A binder for this site on ribosomal RNA small subunit methyltransferase B, from Enterobacterales, faces a problem of mixed chemistry. It must cover helices rich in leucine and methionine while finding partners for the charged side chains and exposed backbone around them. All structures and binding effects described here come from computation, and none has been measured in a laboratory.

The target sequence is MKNNYNLRSIAAQTIGQVLDQGQSLSTLLPALNNKISDKDRALLQELCFGTLRVLPQLEWCIQQLMAKPMVGKQRTLHYLLMVGMYQLLYTRIPAHAAWRKRSMARWR

The starting binder, an 82-residue minibinder, is MSMKEIIKLFKRFIKAFLKNLKKINPEEAREVLRIIKEQFKDSGFDDFFDDYDFDDDLDDLDDDEDEEVNDVAYSLARDLAA

Modelled complex:
């Protein structure tokens, strides 16, 4: 069984360490390599770097829906929702746009 | 994608996430719903979740084209509940 993955939870916790604790992805991601499978490492890096790259947009979206910041254990849930939105926004293209899957070109 | 479309997608994503989480781990889903409802309570979208009935929820937010929303929501729900 391969369903023991906490990959998106790991991404959310890692992002929280960057944003809330001032740590660096270049330190955190290599430390995680022994805890995740080889084929999930690329997705973890994409989720972490991608979410941070578009962070202001994701935070703005959450703030339109939520009046109060999430705190404590809720911070991991907060970042988990951002990771999910990153996947939807970054890896999805409007219906008229073509994905160039072989070239990895992402049209927006 | 306009900011309005992004927010609409986010609302649909949150509903799909809670729906899938309820299927996997109902106790976790209740706690997450409680947290989300508290965060939305004073927002301009608080009625979006005021009528959400955990036991009465149906598929009306997933009948559009967004199977990818449901797939991502399922993946997150499974990861959280694990």
């Amino acid at each position: 069984m391969k369903n023991n993955y906490n990959l998106r939870s790991i991404a959310a916790q890692t992002i929280g360490q960057v944003l809330d604790q001032g740590q660096s992805l270049s330190t955190l991601l290599p430390a995680l390599n022994n805890k995740i499978s080889d084929k999930d490492r690329a997705l973890l890096q994409e989720l972490c770097f991608g979410t941070l790259r578009v962070l202001p947009q994701l935070e703005w979206c959450i703030q339109q829906l939520m009046a109060k910041p999430m705190v404590g254990k809720q911070r991991t849930l907060h970042y988990l929702l951002m990771v999910g939105m990153y996947q939807l926004l970054y890896t999805r293209i409007p219906a008229h746009a073509a994905w160039r899957k072989r070239s990895m070109a992402r049209w927006r | 994608m306009s900011m309005k479309e992004i927010i609409k997608l986010f609302k649909r994503f949150i509903k799909a996430f809670l729906k899938n989480l309820k299927k996997i781990n109902p106790e976790e889903a209740r706690e997450v719903l409680r947290i989300i409802k508290e965060q939305f309570k004073d927002s301009g979208f608080d009625d979006f979740f005021d009528d959400y009935d955990f036991d009465d929820d149906l598929d009306d937010l997933d009948d559009d084209e967004d199977e990818e929303v449901n797939d991502v929501a399922y993946s997150l729900a499974r990861d959280l509940a694990a």

Each mutant is compared with the parent, the best design up to that point, and mutations always refer to the binder.

The first mutation is F45D, at a loop phenylalanine that rests against the target's Gln64 and Leu65. Predicted binding is essentially unchanged. The aspartate makes no lasting contact, which suggests that the ring contributes little. The parent stays.

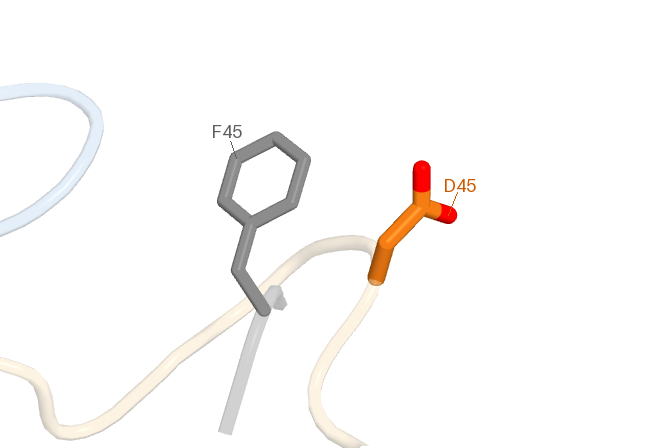
F45D, with the old binder overlaid on the new pose and no target residue near enough to draw; in close-ups the old side chain is gray, the new one orange and target residues blue. Throughout, dashed lines are the polar contacts of just the one model drawn; the text follows the consensus of the predictions, so the two can differ.

F45T replaces the same ring with a small, branched side chain. The predicted effect is neutral, and the parent again stays. Threonine only grazes the target's Gln64 and Leu65, further evidence of a tolerant position.

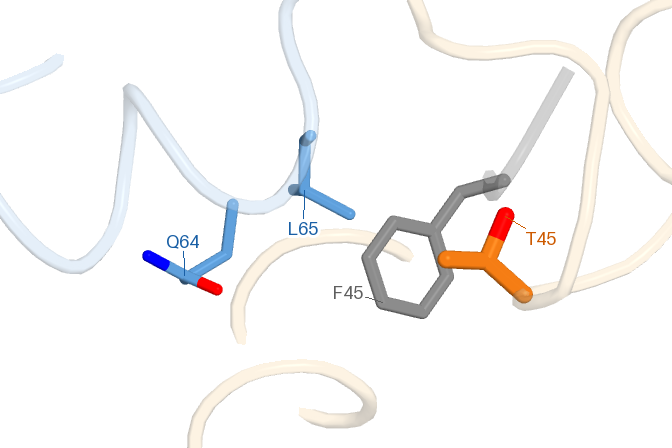
F45T beside target Gln64 and Leu65.

E68R reverses a charge in helix 4, where the glutamate forms a salt bridge with the target's Arg92. The mutant is predicted to bind more tightly and becomes the parent. Arginine packs against target Leu88 and hydrogen-bonds to its backbone. These gains apparently outweigh the lost salt bridge and the like charge of Arg92 nearby.

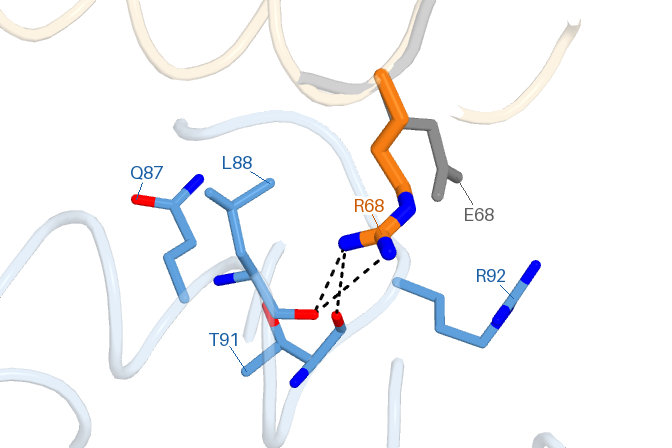
E68R with target Gln87, Leu88, Thr91 and Arg92.

F17N and L76Y come together. The binder's Phe17, in helix 1, covers target Leu77, Leu80 and Leu81, while its Leu76, in helix 4, touches target Arg8, Leu80 and Gly84. Predicted binding is far weaker, and no reliable pose emerges. Lost hydrophobic cover or crowding by tyrosine could be responsible.

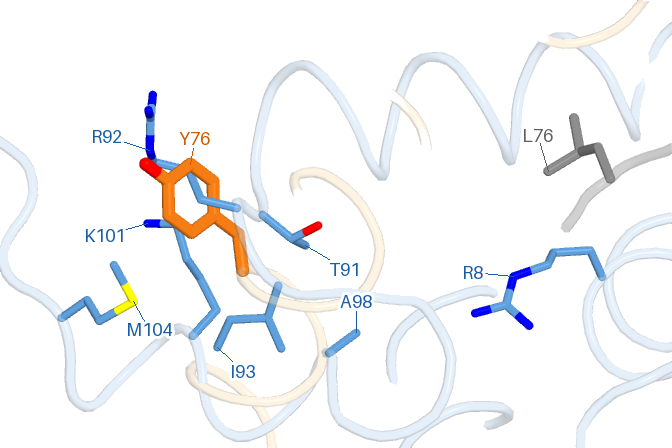
L76Y overlaid on the parent's pose, with target residues including Arg8, Thr91 and Arg92.

F10I and F13T alter helix 1. The binder's Phe10 lies among target Ile62, Leu65, Leu81, Met82 and Met85, and its Phe13 against Leu81, Gly84, Met85 and Leu88. Predicted affinity is much lower, with no convincing placement of the binder. Together, the shorter side chains probably leave this nonpolar surface underfilled.

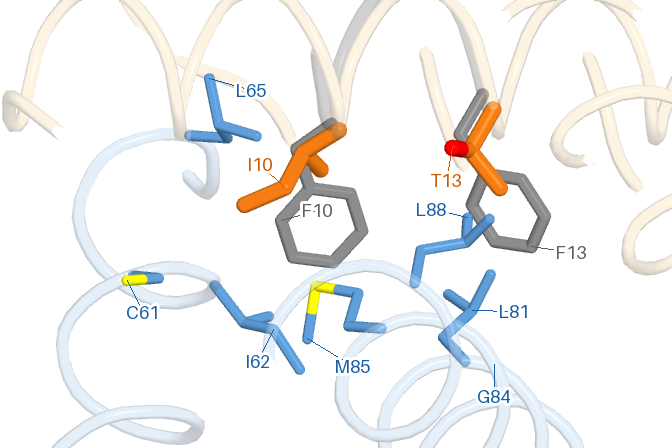
F10I and F13T among target Ile62, Leu65, Leu81, Met85 and Leu88.

The next mutant combines Q39S, D79H and A82R. The binder's Gln39, in helix 2, pairs its backbone with target Ala67 and Lys68. Its Asp79, in helix 4, hydrogen-bonds to the target backbone from Asn6 to Arg8, and its terminal Ala82 brushes Asn6. The predicted effect is negative. Serine preserves the pairing and arginine hardly reaches the target, but histidine loses the aspartate's hydrogen bonds, making it the likeliest cause.

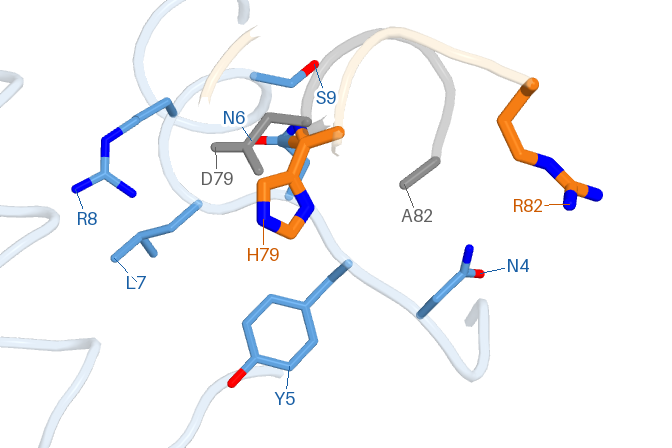
D79H and A82R beside the target segment from Asn4 to Ser9.

S75N and L76V change neighbors in helix 4. Both original residues touch target Arg8, and the leucine also meets Leu80 and Gly84. Predicted affinity is higher, so both mutations are carried forward. Asparagine stays on Arg8 and valine retains only Leu80, while the binder's Leu9 gains target Leu88 and Leu89. The binder may settle differently, but neither mutation can be credited alone.

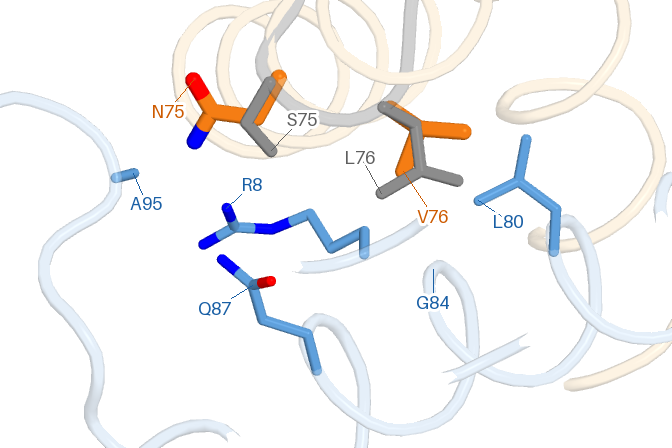
S75N and L76V with target Arg8, Leu80, Gly84 and Gln87.

F13V, F40L and V76F redistribute bulk. The binder's Phe13 covers target Leu81, Gly84 and Met85, its loop residue Phe40 meets Ile62, Leu65, Met66 and Met70, and its Val76 touches Leu80. This mutant is predicted to bind far more weakly and has no dependable pose. Removing rings may leave cavities, and adding one at 76 may crowd the interface.

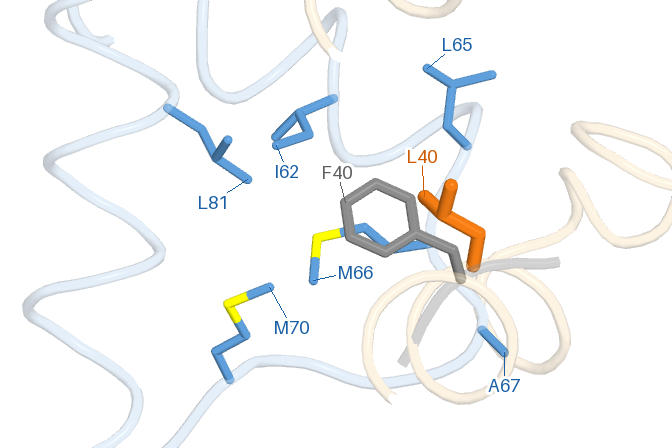
F40L overlaid on the parent's pose, with target Ile62, Leu65, Met66 and Met70.

F10L is paired with R68E. In the parent, Phe10 contacts target Cys61, Ile62, Leu65, Met82 and Met85, while Arg68 packs on Leu88 and hydrogen-bonds to the backbone of Gln87 and Thr91. The predicted effect is strongly negative. Leucine misses Ile62 and Met82, and glutamate, which cannot donate to backbone carbonyls, bonds to target His96 instead. Both losses may contribute.

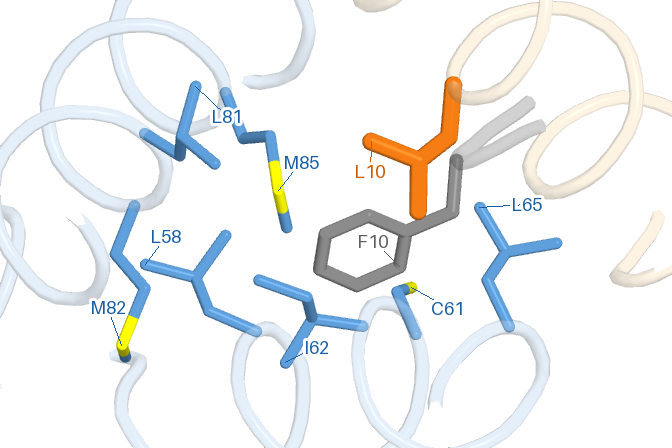
F10L among target Cys61, Ile62, Leu65, Met82 and Met85.

I35D, E38K and A82R each introduce a new charge. In helix 2, the binder's Ile35 touches target Gln74 and Leu77, and its Glu38 forms a salt bridge with Lys68. Its Ala82 skims target Asn4 and Asn6. Predicted binding is much weaker. Aspartate hydrogen-bonds to Gln74 but leaves Leu77, lysine finds no stable partner, and arginine rests on Asn6. The lost packing and salt bridge plausibly outweigh the gains.

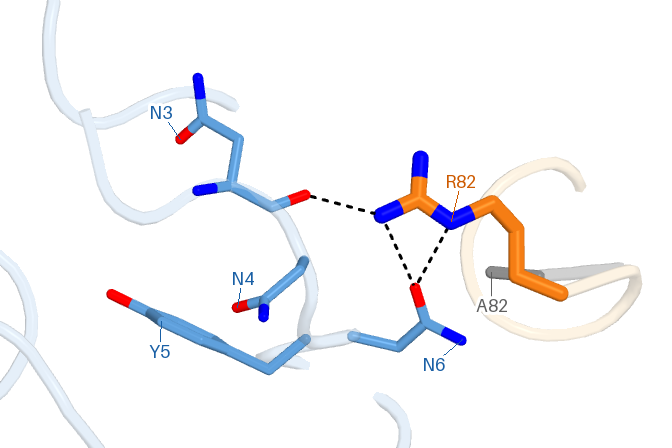
A82R beside target Asn3, Asn4, Tyr5 and Asn6.

E67Q and D79N turn acids in helix 4 into amides. The binder's Glu67 has no persistent target contact, whereas its Asp79 bonds to the backbone of target Leu7 and Arg8 and forms a salt bridge with Arg8. Predicted affinity is far lower. Gln67 remains unengaged, and Asn79 exchanges those interactions for a hydrogen bond to target Asn6. The carboxylate probably matters because it suits both arginine and the backbone NH groups at the start of a helix.

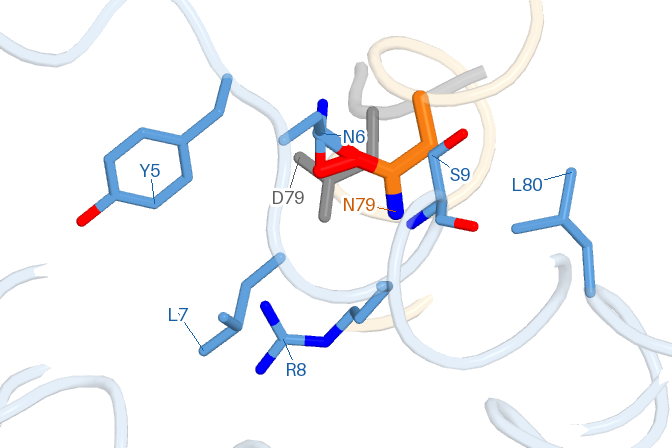
D79N with target Asn6, Leu7, Arg8 and Ser9.

F40L and D79Q change the ring lying between target Ile62 and Met70 and the aspartate paired with target Arg8. The mutant is predicted to bind much more weakly. Leucine keeps only Leu65 and Met66, and glutamine bonds to the backbone of Leu7 but cannot form the salt bridge. Either loss could be costly.

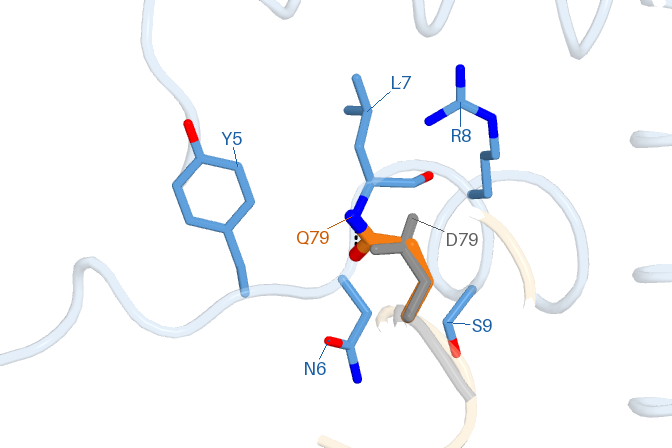
D79Q with target Asn6, Leu7, Arg8 and Ser9.

F10Y and F17Y add hydroxyls to helix 1, where Phe10 sits in the pocket around target Ile62 and Met82, and Phe17 covers target Leu77 and Leu81. Predicted binding is weaker. Tyr10 hydrogen-bonds to the backbone of target Leu58 but loses Met82, while Tyr17 keeps both leucines. The new bond may not repay the cost of burying polar groups.

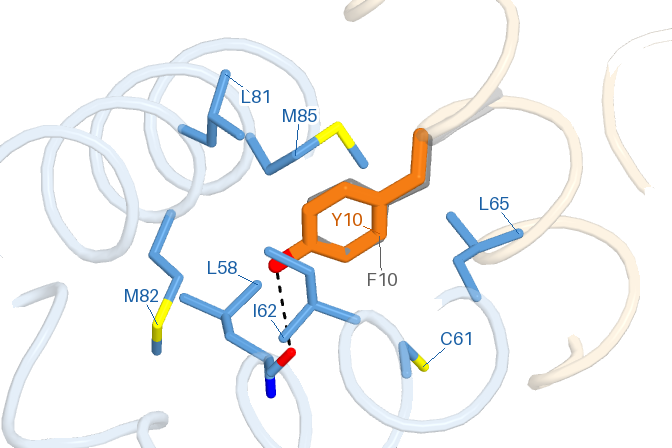
F10Y among target Leu58, Cys61, Ile62, Leu65, Met82 and Met85.

R68F replaces the arginine that packs on target Leu88 and bonds to the backbone of Gln87 and Thr91. The predicted effect is negative. Phenylalanine lies against Gln87, Leu88 and Arg92 but donates no side-chain hydrogen bond, so packing alone seems insufficient here.

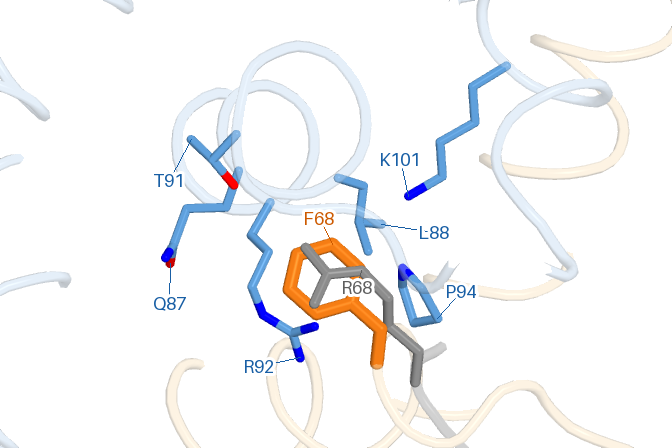
R68F, with the old binder overlaid on the new pose, near target Gln87, Leu88, Thr91 and Arg92.

F40L now appears alone, replacing the ring that spans target Ile62, Leu65, Met66 and Met70. Predicted affinity is lower. Leucine loses Ile62 and Met70, so the ring's reach appears to matter. The drop is smaller than when D79Q accompanies it, implying that D79Q carries its own cost.

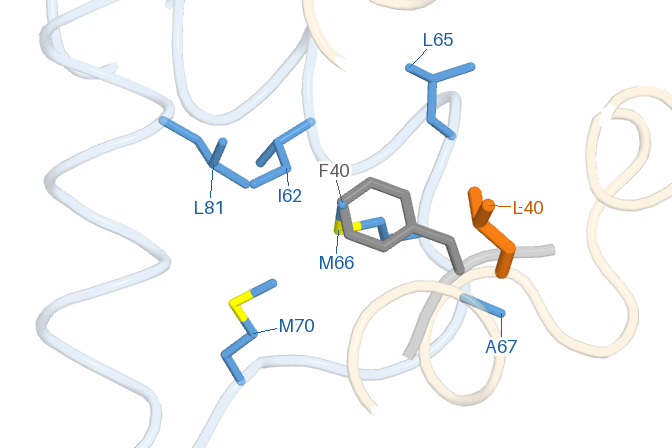
F40L with target Ile62, Leu65, Met66 and Met70.

L9I, Q39Y and D46G form the next mutant. In helix 1, the binder's Leu9 touches target Met85, Leu88 and Leu89. Its Gln39 pairs with the backbone of Ala67 and Lys68, packs on Lys68 and Met70, and hydrogen-bonds to Gln74. Its loop residue Asp46 has no regular partner. Predicted binding is stronger, and this mutant becomes the parent. Isoleucine keeps the same contacts and glycine makes none. Tyrosine preserves the backbone pairing and packs on target Pro69 and Gln74 as well, while the binder's Asn75 gains a hydrogen bond to target Gln87. Broader cover of the loop is a plausible reason, though no mutation is tested alone.

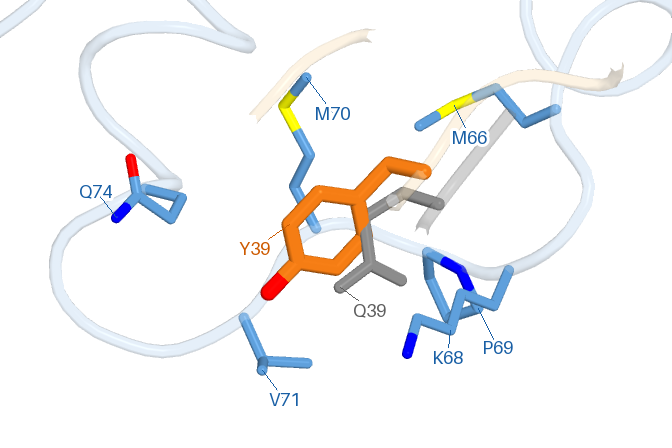
Q39Y with target Lys68, Pro69, Met70 and Gln74.

F40M and K41L alter adjacent loop residues. The binder's Phe40 spans target Ile62, Leu65, Met66 and Met70, and its Lys41 hydrogen-bonds to the backbone of Gln64 and Leu65. The predicted effect is strongly negative. Methionine, like leucine before it, misses Ile62 and Met70, and Leu41 retains only glancing contacts. The loop probably suffers from losing packing and hydrogen bonds together.

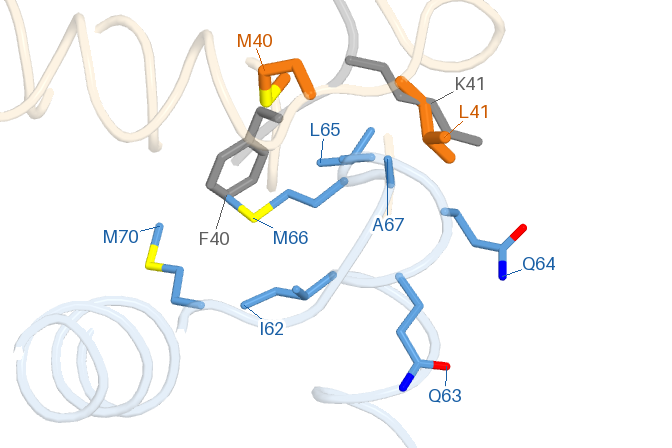
F40M and K41L with target Ile62, Gln64, Leu65, Met66 and Met70.

The best design overall carries L9I, Q39Y, D46G, E68R, S75N and L76V. It is predicted to bind far more tightly than the starting binder, and its interface is modelled with confidence.

Its sequence is MSMKEIIKIFKRFIKAFLKNLKKINPEEAREVLRIIKEYFKDSGFGDFFDDYDFDDDLDDLDDDEDERVNDVAYNVARDLAA

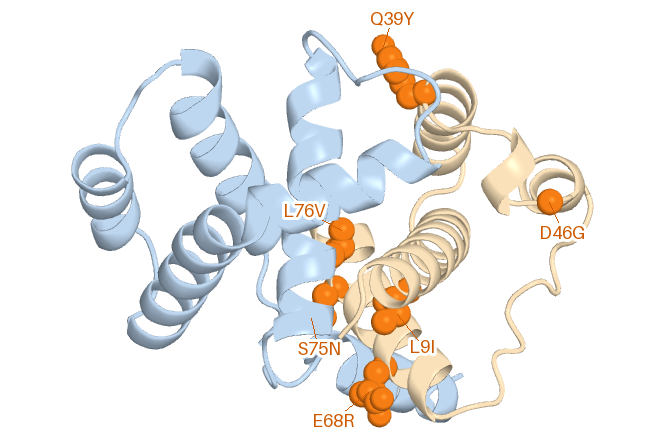
The final complex, with the target pale blue, the binder pale orange and side chains that differ from the start as orange spheres.

For this target, the predictions favor phenylalanines at binder positions 10, 13, 17 and 40, covering the nonpolar surface formed by target Ile62, Leu65, Met66, Met70, Leu77, Leu81, Met82 and Met85. Only position 40 is tested in isolation, but every mutant that makes one of these side chains smaller or more polar has weaker predicted binding.

Around that core, the predictions favor aspartate at binder position 79 for target Arg8 and the adjoining backbone, and arginine at 68, although the final model shows this arginine only packing on target Leu88. Evidence from combined mutations supports tyrosine at binder position 39 and lysine at 41 along the target's loop, isoleucine at 35, glutamate at 38 opposite target Lys68, and asparagine at 75 beside a compact valine at 76. Position 45 tolerates small polar replacements. The changes to avoid are shrinking the core rings or adding hydroxyls to them, neutralizing the binder's Asp79 and, more tentatively, placing an aromatic side chain at 76.